# An antibody Fv against a Eubacteriales protein

The target is a Eubacteriales protein, or possibly one domain of it, annotated with a prokaryotic membrane lipoprotein lipid attachment site.

Target sequence: MSCPNCKCNKSKISNDEYEELKEYFKDEIQDYKIVDYIKDNGNHSSYVEVELEDYIVEIEDIDTDNLNLDKVIDALIRNSVK

Starting Fv: VH: EVQLVQSGPELKKPGASVKVSCKASGYTKTRSFLNWVRQAPGQGLEWMGWIFTGVGVTTYADDFKGRFVFSLDTSVSTAYLQISSLKAEDTAVYYCERPGSEGNWGQGTLVTVSS VL: DIQVTQSPSSLSASVGDRVTITCITSTDVNYSMNWYQQKPGKVPKLLISGKLILQPGVPSRFSGSGSGTDFTLTISSLQPEDVATYYCLQRRLPYRTFGQGTKVEIK

This is the structural model for those sequences.
């Protein structure tokens, strides 16, 4: 956990539930890529575009350095179960 | 093709409970996200939350944390919405919906709460 | 929570008119916006999904534009069968927020 005060994520899921979601997203993800853009204030930013079987999802709160499938899946789970 | 078939209309008194079902029929995946959406008469659509049908993990919109409970019976490919302590303002059509390019919505279930 | 403001709440136009409907979000949702059509007495139908993807079977007169906070649904030439209420849906995980809806009628 990267939350410094341990007040985040009161809706944590069990290890078994996490593993089921992980297997689901492994099956659903077709591709992913980093998309860079410039915000209205001139700052550079990026997000990860994830192509799932039936739709596309955008993830903004993910570290794109050394991005891999496990990081993408973890971010999808974190953003699906709050 | 997959269809979402919901249970029939309900007429209830304030304080009662109701359980709306949403059954996937035809060819279907065993795991998917299933949304619940409310529409009060003459009003717009409201997202209530979703349930992951693999293991029953849920997310509720803020206004629907409490009296609204999503659940599953995987043996019959059916999801449920239970509303307890019914109030007149719960009168609405309730939809289940599976996201995706095919855009599958159940036909809706009218729940009427009246004295 | 992400607020979505949809405008106008209703409009009336002639067959053949260009119609635009706007949704504005309180925060940047990139391309996480869907558009739905709901005809009277019917269930909602997905018209356009994220990245402005027109759904199969939806007439090409429907198009989406925008990203970030400002999104537009356009009907290039209104037809009688387009009488419906239209909703945007922001779907940036984990929550979803519908716009208030736009009722479209023929003069």
């Amino acid at each position: 956990m990267s939350c410094p005060n341990c007040k985040c994520n009161k809706s944590k899921i069990s290890n078994d539930e996490y593993e089921e979601l992980k297997e689901y997203f492994k099956d659903e993800i077709q591709d992913y890529k980093i998309v860079d853009y410039i915000k209205d204030n001139g700052n550079h930013s990026s997000y990860v575009e994830v192509e799932l079987e039936d739709y596309i999802v955008e993830i903004e709160d993910i570290d794109t350095d050394n991005l891999n499938l496990d990081k993408v899946i973890d971010a999808l789970i974190r953003n699906s179960v709050k | 093709e997959v269809q979402l078939v919901q249970s029939g209309p309900e007429l209830k008194k304030p304080g009662a409970s109701v359980k709306v079902s949403c059954k996937a029929s035809g060819y279907t995946k065993t795991r998917s996200f299933l949304n619940w959406v409310r529409q009060a008469p003459g009003q717009g659509l409201e997202w209530m939350g979703w349930i992951f049908t693999g293991v029953g993990v849920t997310t509720y919109a803020d206004d629907f944390k409490g009296r609204f409970v999503f659940s599953l019976d995987t043996s019959v490919s059916t999801a449920y919405l239970q509303i307890s302590s019914l109030k007149a303002e719960d009168t609405a059509v309730y939809y289940c919906e599976r996201p995706g390019s095919e855009g599958n919505w159940g036909q809706g279930t009218l729940v009427t709460v009246s004295s | 929570d992400i607020q979505v403001t949809q405008s106008p709440s209703s409009l009336s136009a002639s067959v053949g008119d260009r119609v635009t409907i706007t949704c504005i979000t309180s925060t940047d949702v990139n391309y996480s916006m869907n558009w739905y059509q709901q005809k009277p007495g019917k269930v909602p139908k997905l018209l356009i999904s994220g990245k402005l993807i027109l759904q199969p079977g939806v007439p090409s007169r429907f198009s989406g534009s925008g990203s970030g906070t400002d999104f537009t649904l356009t009907i290039s030439s209104l037809q009688p069968e387009d009488v419906a209420t239209y909703y945007c849906l922001q779907r940036r995980l984990p929550y979803r927020t519908f716009g208030q809806g736009t009722k479209v009628e023929i003069k």

The site combined helical residues (Glu20, Leu21, Tyr24, Phe25, Ser80) with strands and loops bearing Glu53, Asp54, Tyr55, Glu58 and Glu60. Antibody residues are marked HC (heavy chain) or LC (light chain) and numbered sequentially along each chain; unmarked residues are the target's.

All structures and binding effects here were predicted by computation, and none was measured. Each mutant was made from, and compared with, the best design so far.

## 1. HC W50L and HC S101A

Together, HC W50L and HC S101A were predicted to weaken binding. HC Trp50 (CDR-H2) had packed against Ser80 and hydrogen-bonded to its backbone, while HC Ser101 (CDR-H3) made a backbone-to-backbone hydrogen bond with Asp54. Leucine lacks tryptophan's side-chain donor, but the mutant could not be placed reliably, and neither swap can be blamed alone.

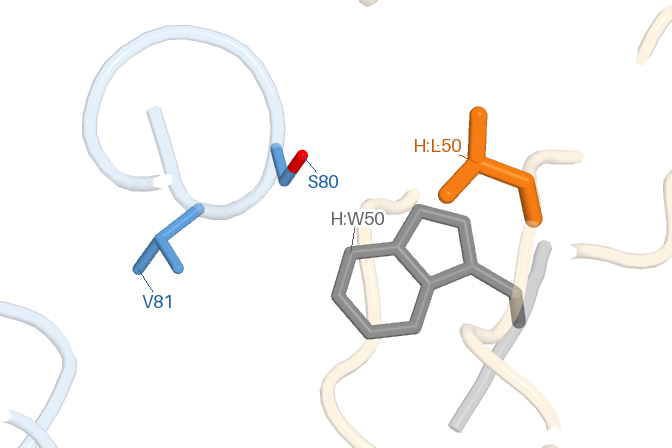
HC W50L near Ser80 and Val81, with the old side chain gray, the new one orange and target residues blue. Dashes in these pictures mark polar contacts in a single prediction; the text follows the consensus of the predictions, so the two can differ.

## 2. HC F33V

With HC F33V, the modelled interaction got weaker. HC Phe33 (CDR-H1) had rested against Tyr24, Phe25 and Ser80. No dependable pose emerged for valine, which was probably too short to fill this aromatic patch.

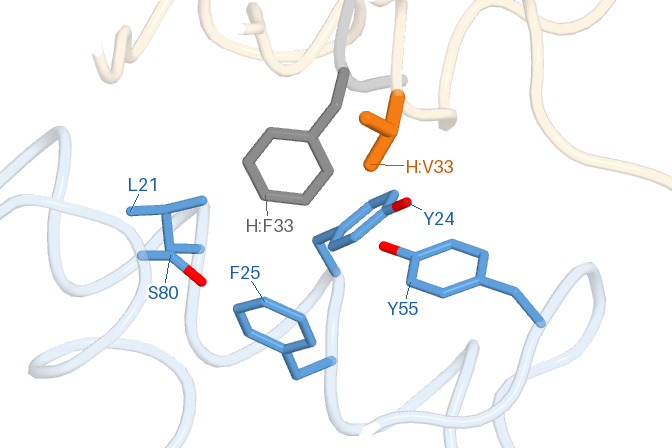
HC F33V with Leu21, Tyr24, Phe25, Tyr55 and Ser80.

## 3. HC T59I

HC T59I was predicted to be damaging. HC Thr59 (CDR-H2) had hydrogen-bonded to the Ser80 backbone. Isoleucine keeps the branched shape but has no hydroxyl, a plausible cause, although its own placement was uncertain.

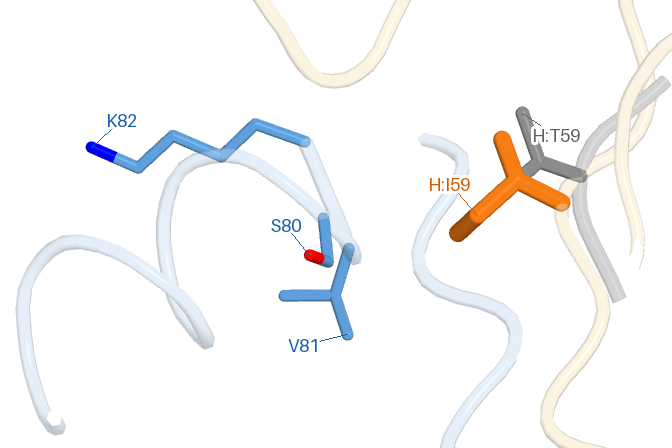
HC T59I beside Ser80, Val81 and Lys82.

## 4. HC S32W

HC S32W was predicted to be tolerated, without a gain. At this CDR-H1 position, serine and tryptophan alike only grazed Tyr24, so the added bulk apparently found little to grip. The starting design was retained.

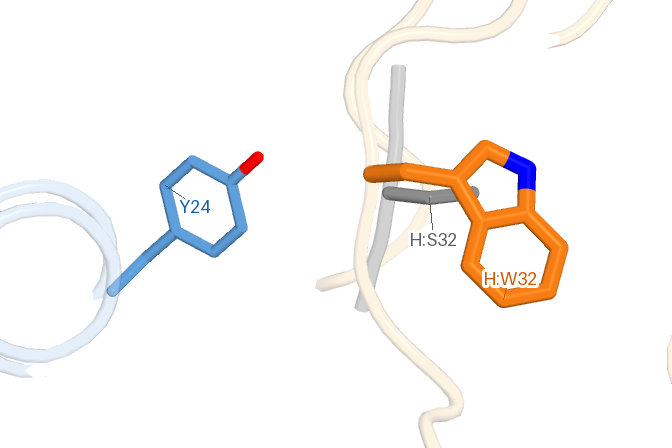
HC S32W next to Tyr24.

## 5. HC K29S

The HC K29S mutant was predicted to bind more weakly. HC Lys29 (CDR-H1) had formed salt bridges with Glu28 and Glu53. Short, neutral serine cannot replace those, which may explain why no convincing complex was found.

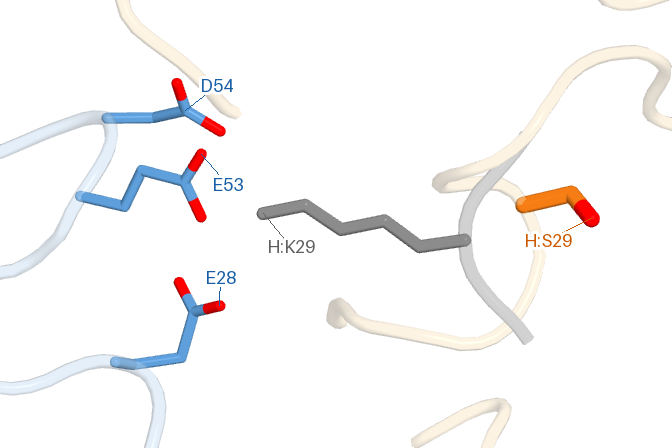
HC K29S, overlaid on the earlier pose, with Glu28, Glu53 and Asp54.

## 6. HC V57S and LC L93R

Combining HC V57S with LC L93R made the modelled interaction weaker. HC Val57 (CDR-H2) had touched Ile13, Glu17 and Val81; LC Leu93 (CDR-L3) lay against Val57 and Asn79. Both swaps put polar groups where nonpolar ones had packed. The new arrangement was unresolved, and either could have been responsible.

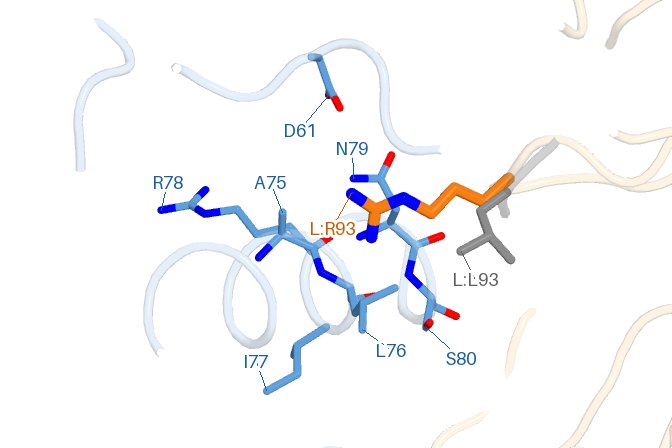
LC L93R, overlaid on the earlier pose, near Leu76, Asn79 and Ser80.

## 7. HC F52R

HC F52R was predicted to weaken binding. HC Phe52 (CDR-H2) had covered Leu21 and Tyr24. The mutant had no trustworthy pose, but burying a charge against this hydrophobic surface would probably be costly, even on an acidic target.

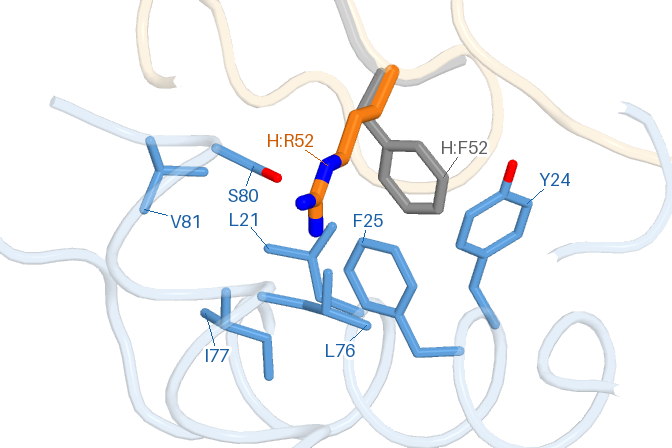
HC F52R, overlaid on the earlier pose, near Leu21, Tyr24 and Phe25.

## 8. LC P94R

For LC P94R, the prediction was weaker binding. LC Pro94 (CDR-L3) had sat against Ser80 and Lys82. Arginine might have loosened the loop or repelled Lys82; with its position uncertain, both remain conjecture.

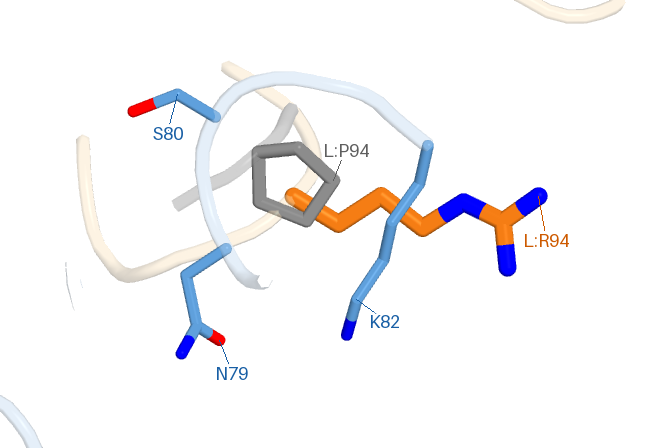
LC P94R, overlaid on the earlier pose, with Asn79, Ser80 and Lys82.

## 9. HC W50Y

HC W50Y left predicted binding about the same. Like tryptophan, tyrosine packed against Ser80 and hydrogen-bonded to its backbone, suggesting that either polar aromatic could serve. The swap was not carried forward.

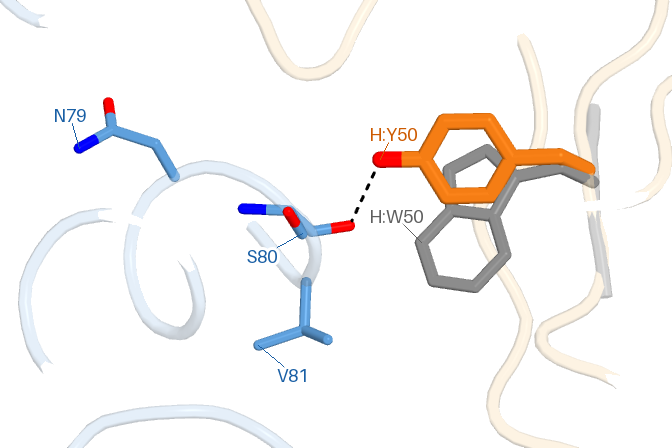
HC W50Y with Asn79, Ser80 and Val81.

## 10. HC F33D

The HC F33D swap was predicted to be damaging. Aspartate, like valine earlier, yielded no reliable complex. It presumably gave up the ring's packing on Tyr24, Phe25 and Ser80, while bringing a charge to a largely nonpolar spot.

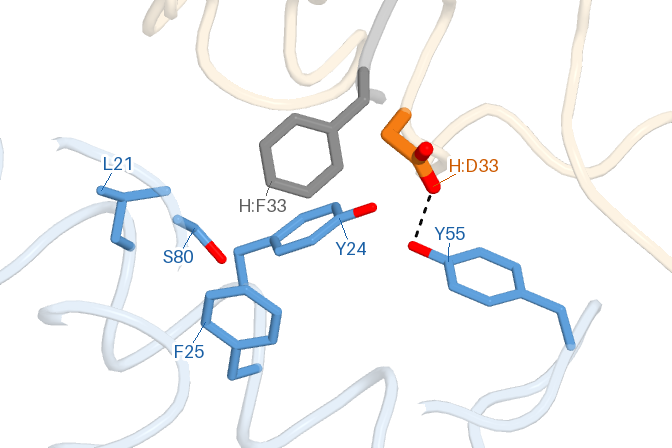
HC F33D among Leu21, Tyr24, Phe25, Tyr55 and Ser80.

## 11. HC R31G

HC R31G weakened the modelled interaction. HC Arg31 (CDR-H1) had formed a salt bridge with Glu20 and leaned on Tyr24. Glycine has no side chain for either job, and the mutant's placement was unclear.

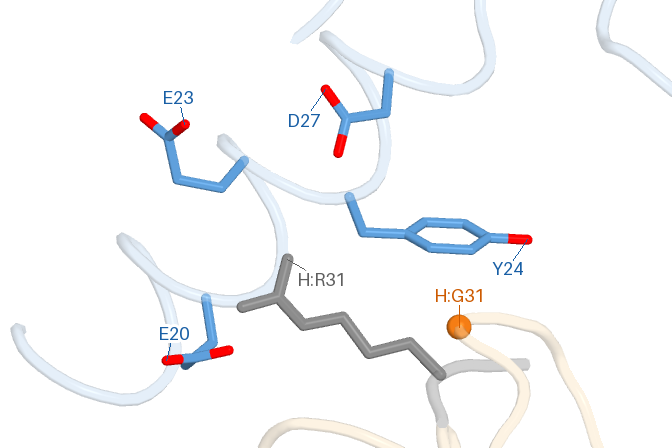
HC R31G, overlaid on the earlier pose, with Glu20, Glu23, Tyr24 and Asp27.

## 12. LC V29K

LC V29K was predicted to strengthen binding and became the best design so far. LC Val29 (CDR-L1) had made no steady contact, whereas lysine hydrogen-bonded to Tyr37 and packed against it and Glu60. Its reach and charge probably suited this acidic edge.

Nearby, LC Asp28 no longer sat close to the like-charged Glu60, LC Asn30 released Tyr47 and Glu60, and LC Tyr31 settled against Glu58. Hydrogen bonds also appeared from the HC Gly100 backbone to Asp54 and from HC Ser101 to Glu53.

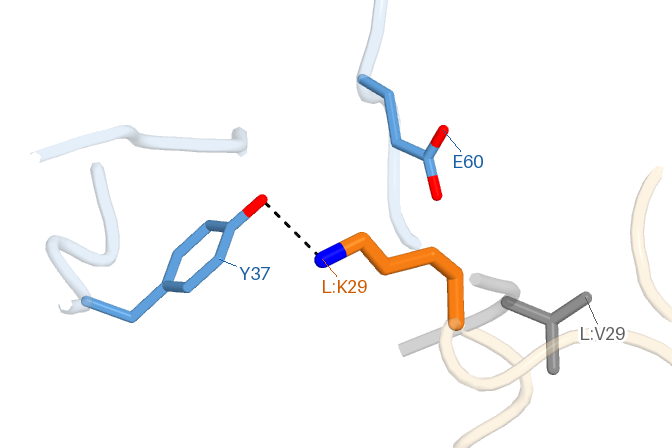
LC V29K with Tyr37 and Glu60.

## 13. HC R31G

Repeated with LC Lys29 present, HC R31G was again predicted to weaken binding. Glycine lost the Glu20 salt bridge and only brushed Tyr24. HC Lys29 and HC Ser101 also let go of Glu53, suggesting that the arginine helped position other contacts.

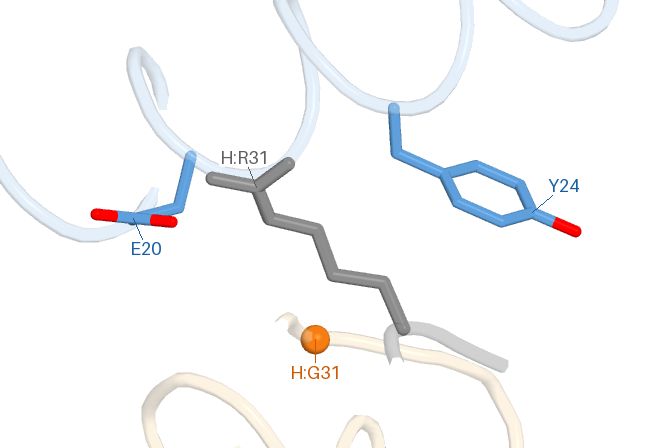
HC R31G beside Glu20 and Tyr24.

## 14. LC R91M

With LC R91M, the modelled interaction got stronger, and the swap was kept. LC Arg91 (CDR-L3), initially hydrogen-bonded to the Ile56 backbone, was by now simply packing against Tyr55. Methionine did likewise, perhaps more comfortably without an unpaired charge. LC Lys51 (CDR-L2) also gained a hydrogen bond to Gln30.

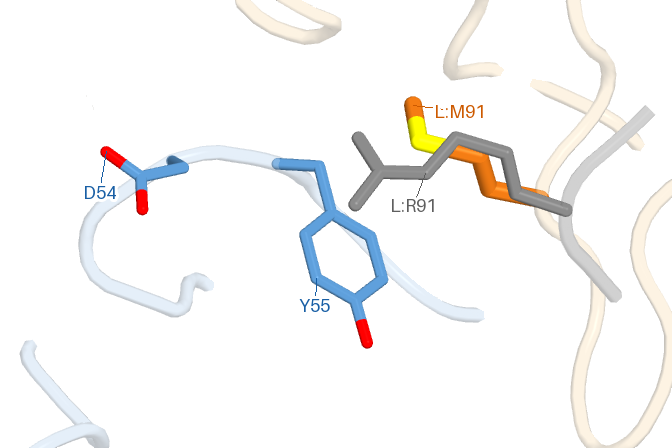
LC R91M near Asp54 and Tyr55.

## 15. LC Y31R and LC Y95D

The pair LC Y31R and LC Y95D was predicted to be advantageous, and both were carried forward. LC Arg31 (CDR-L1) preserved tyrosine's packing against Glu58 and added a salt bridge to it. LC position 95 (CDR-L3) had no steady target contact before or after. The bridge is an appealing explanation, but neither swap was tested alone.

Elsewhere, HC Arg31 gained contact with Glu23 and LC Leu93 with Leu76, while HC Trp50 lost its Ser80 hydrogen bond and HC Val57 left Val81.

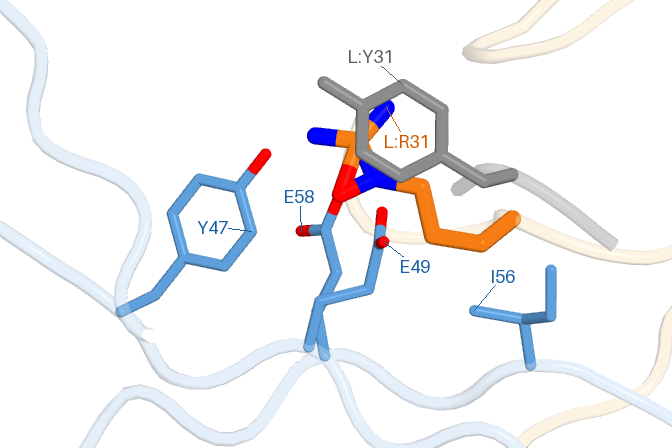
LC Y31R with Tyr47, Glu49, Ile56 and Glu58.

## 16. HC F33Y and HC T58V

HC F33Y with HC T58V was predicted to be tolerated, leaving the best design so far unchanged. HC Phe33 had touched Leu21, Tyr24, Phe25 and Ser80; tyrosine kept only Tyr24. HC position 58 (CDR-H2) made no steady contact with either side chain. Light-chain gains may have compensated: LC Lys29 against Tyr37, LC Lys51 against Glu53, and a salt bridge from LC Arg31 to Glu49.

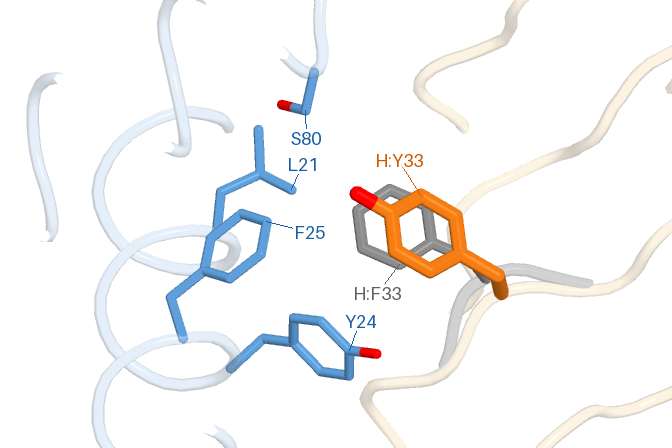
HC F33Y with Leu21, Tyr24, Phe25 and Ser80.

## What this target wants from a binder

The best design overall came from mutant 15 and carried LC V29K, LC Y31R, LC R91M and LC Y95D. It was predicted to bind far more tightly than the start, with moderate confidence in the modelled interface.

Final Fv: VH: EVQLVQSGPELKKPGASVKVSCKASGYTKTRSFLNWVRQAPGQGLEWMGWIFTGVGVTTYADDFKGRFVFSLDTSVSTAYLQISSLKAEDTAVYYCERPGSEGNWGQGTLVTVSS VL: DIQVTQSPSSLSASVGDRVTITCITSTDKNRSMNWYQQKPGKVPKLLISGKLILQPGVPSRFSGSGSGTDFTLTISSLQPEDVATYYCLQMRLPDRTFGQGTKVEIK

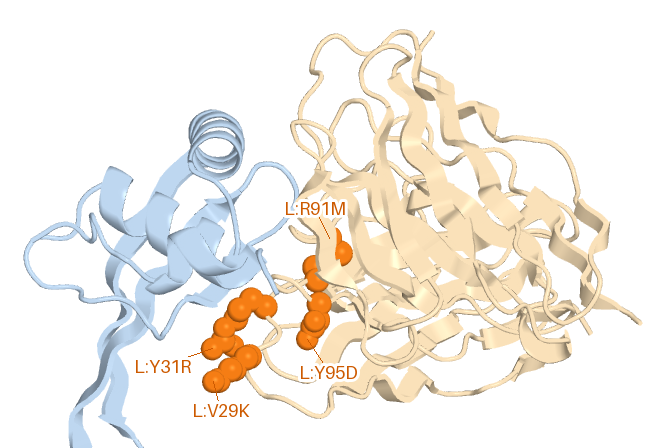
The final complex, with the target pale blue, the binder pale orange and side chains differing from the start as orange spheres.

The predictions favored aromatic rings at HC 33 and HC 52 over the Leu21 and Tyr24 patch. At Ser80, they favored tryptophan or tyrosine at HC 50 and threonine's hydroxyl at HC 59. Nonpolar LC Met91, LC Leu93, LC Pro94 and HC Val57 supplied further packing.

Positive charge was favored where it met an acid: in the final model, HC Arg31 paired with Glu20, LC Lys29 with Glu60, LC Arg31 with Glu58 and LC Lys51 with Glu51. HC Lys29 mattered early, although it made no steady contact in the final interface.

The predictions argued against shrinking the aromatic side chains, stripping HC Arg31, or placing charges on hydrophobic patches. Even on this acidic target, arginine was disfavored at HC 52 and LC 94, and methionine was preferred to it at LC 91.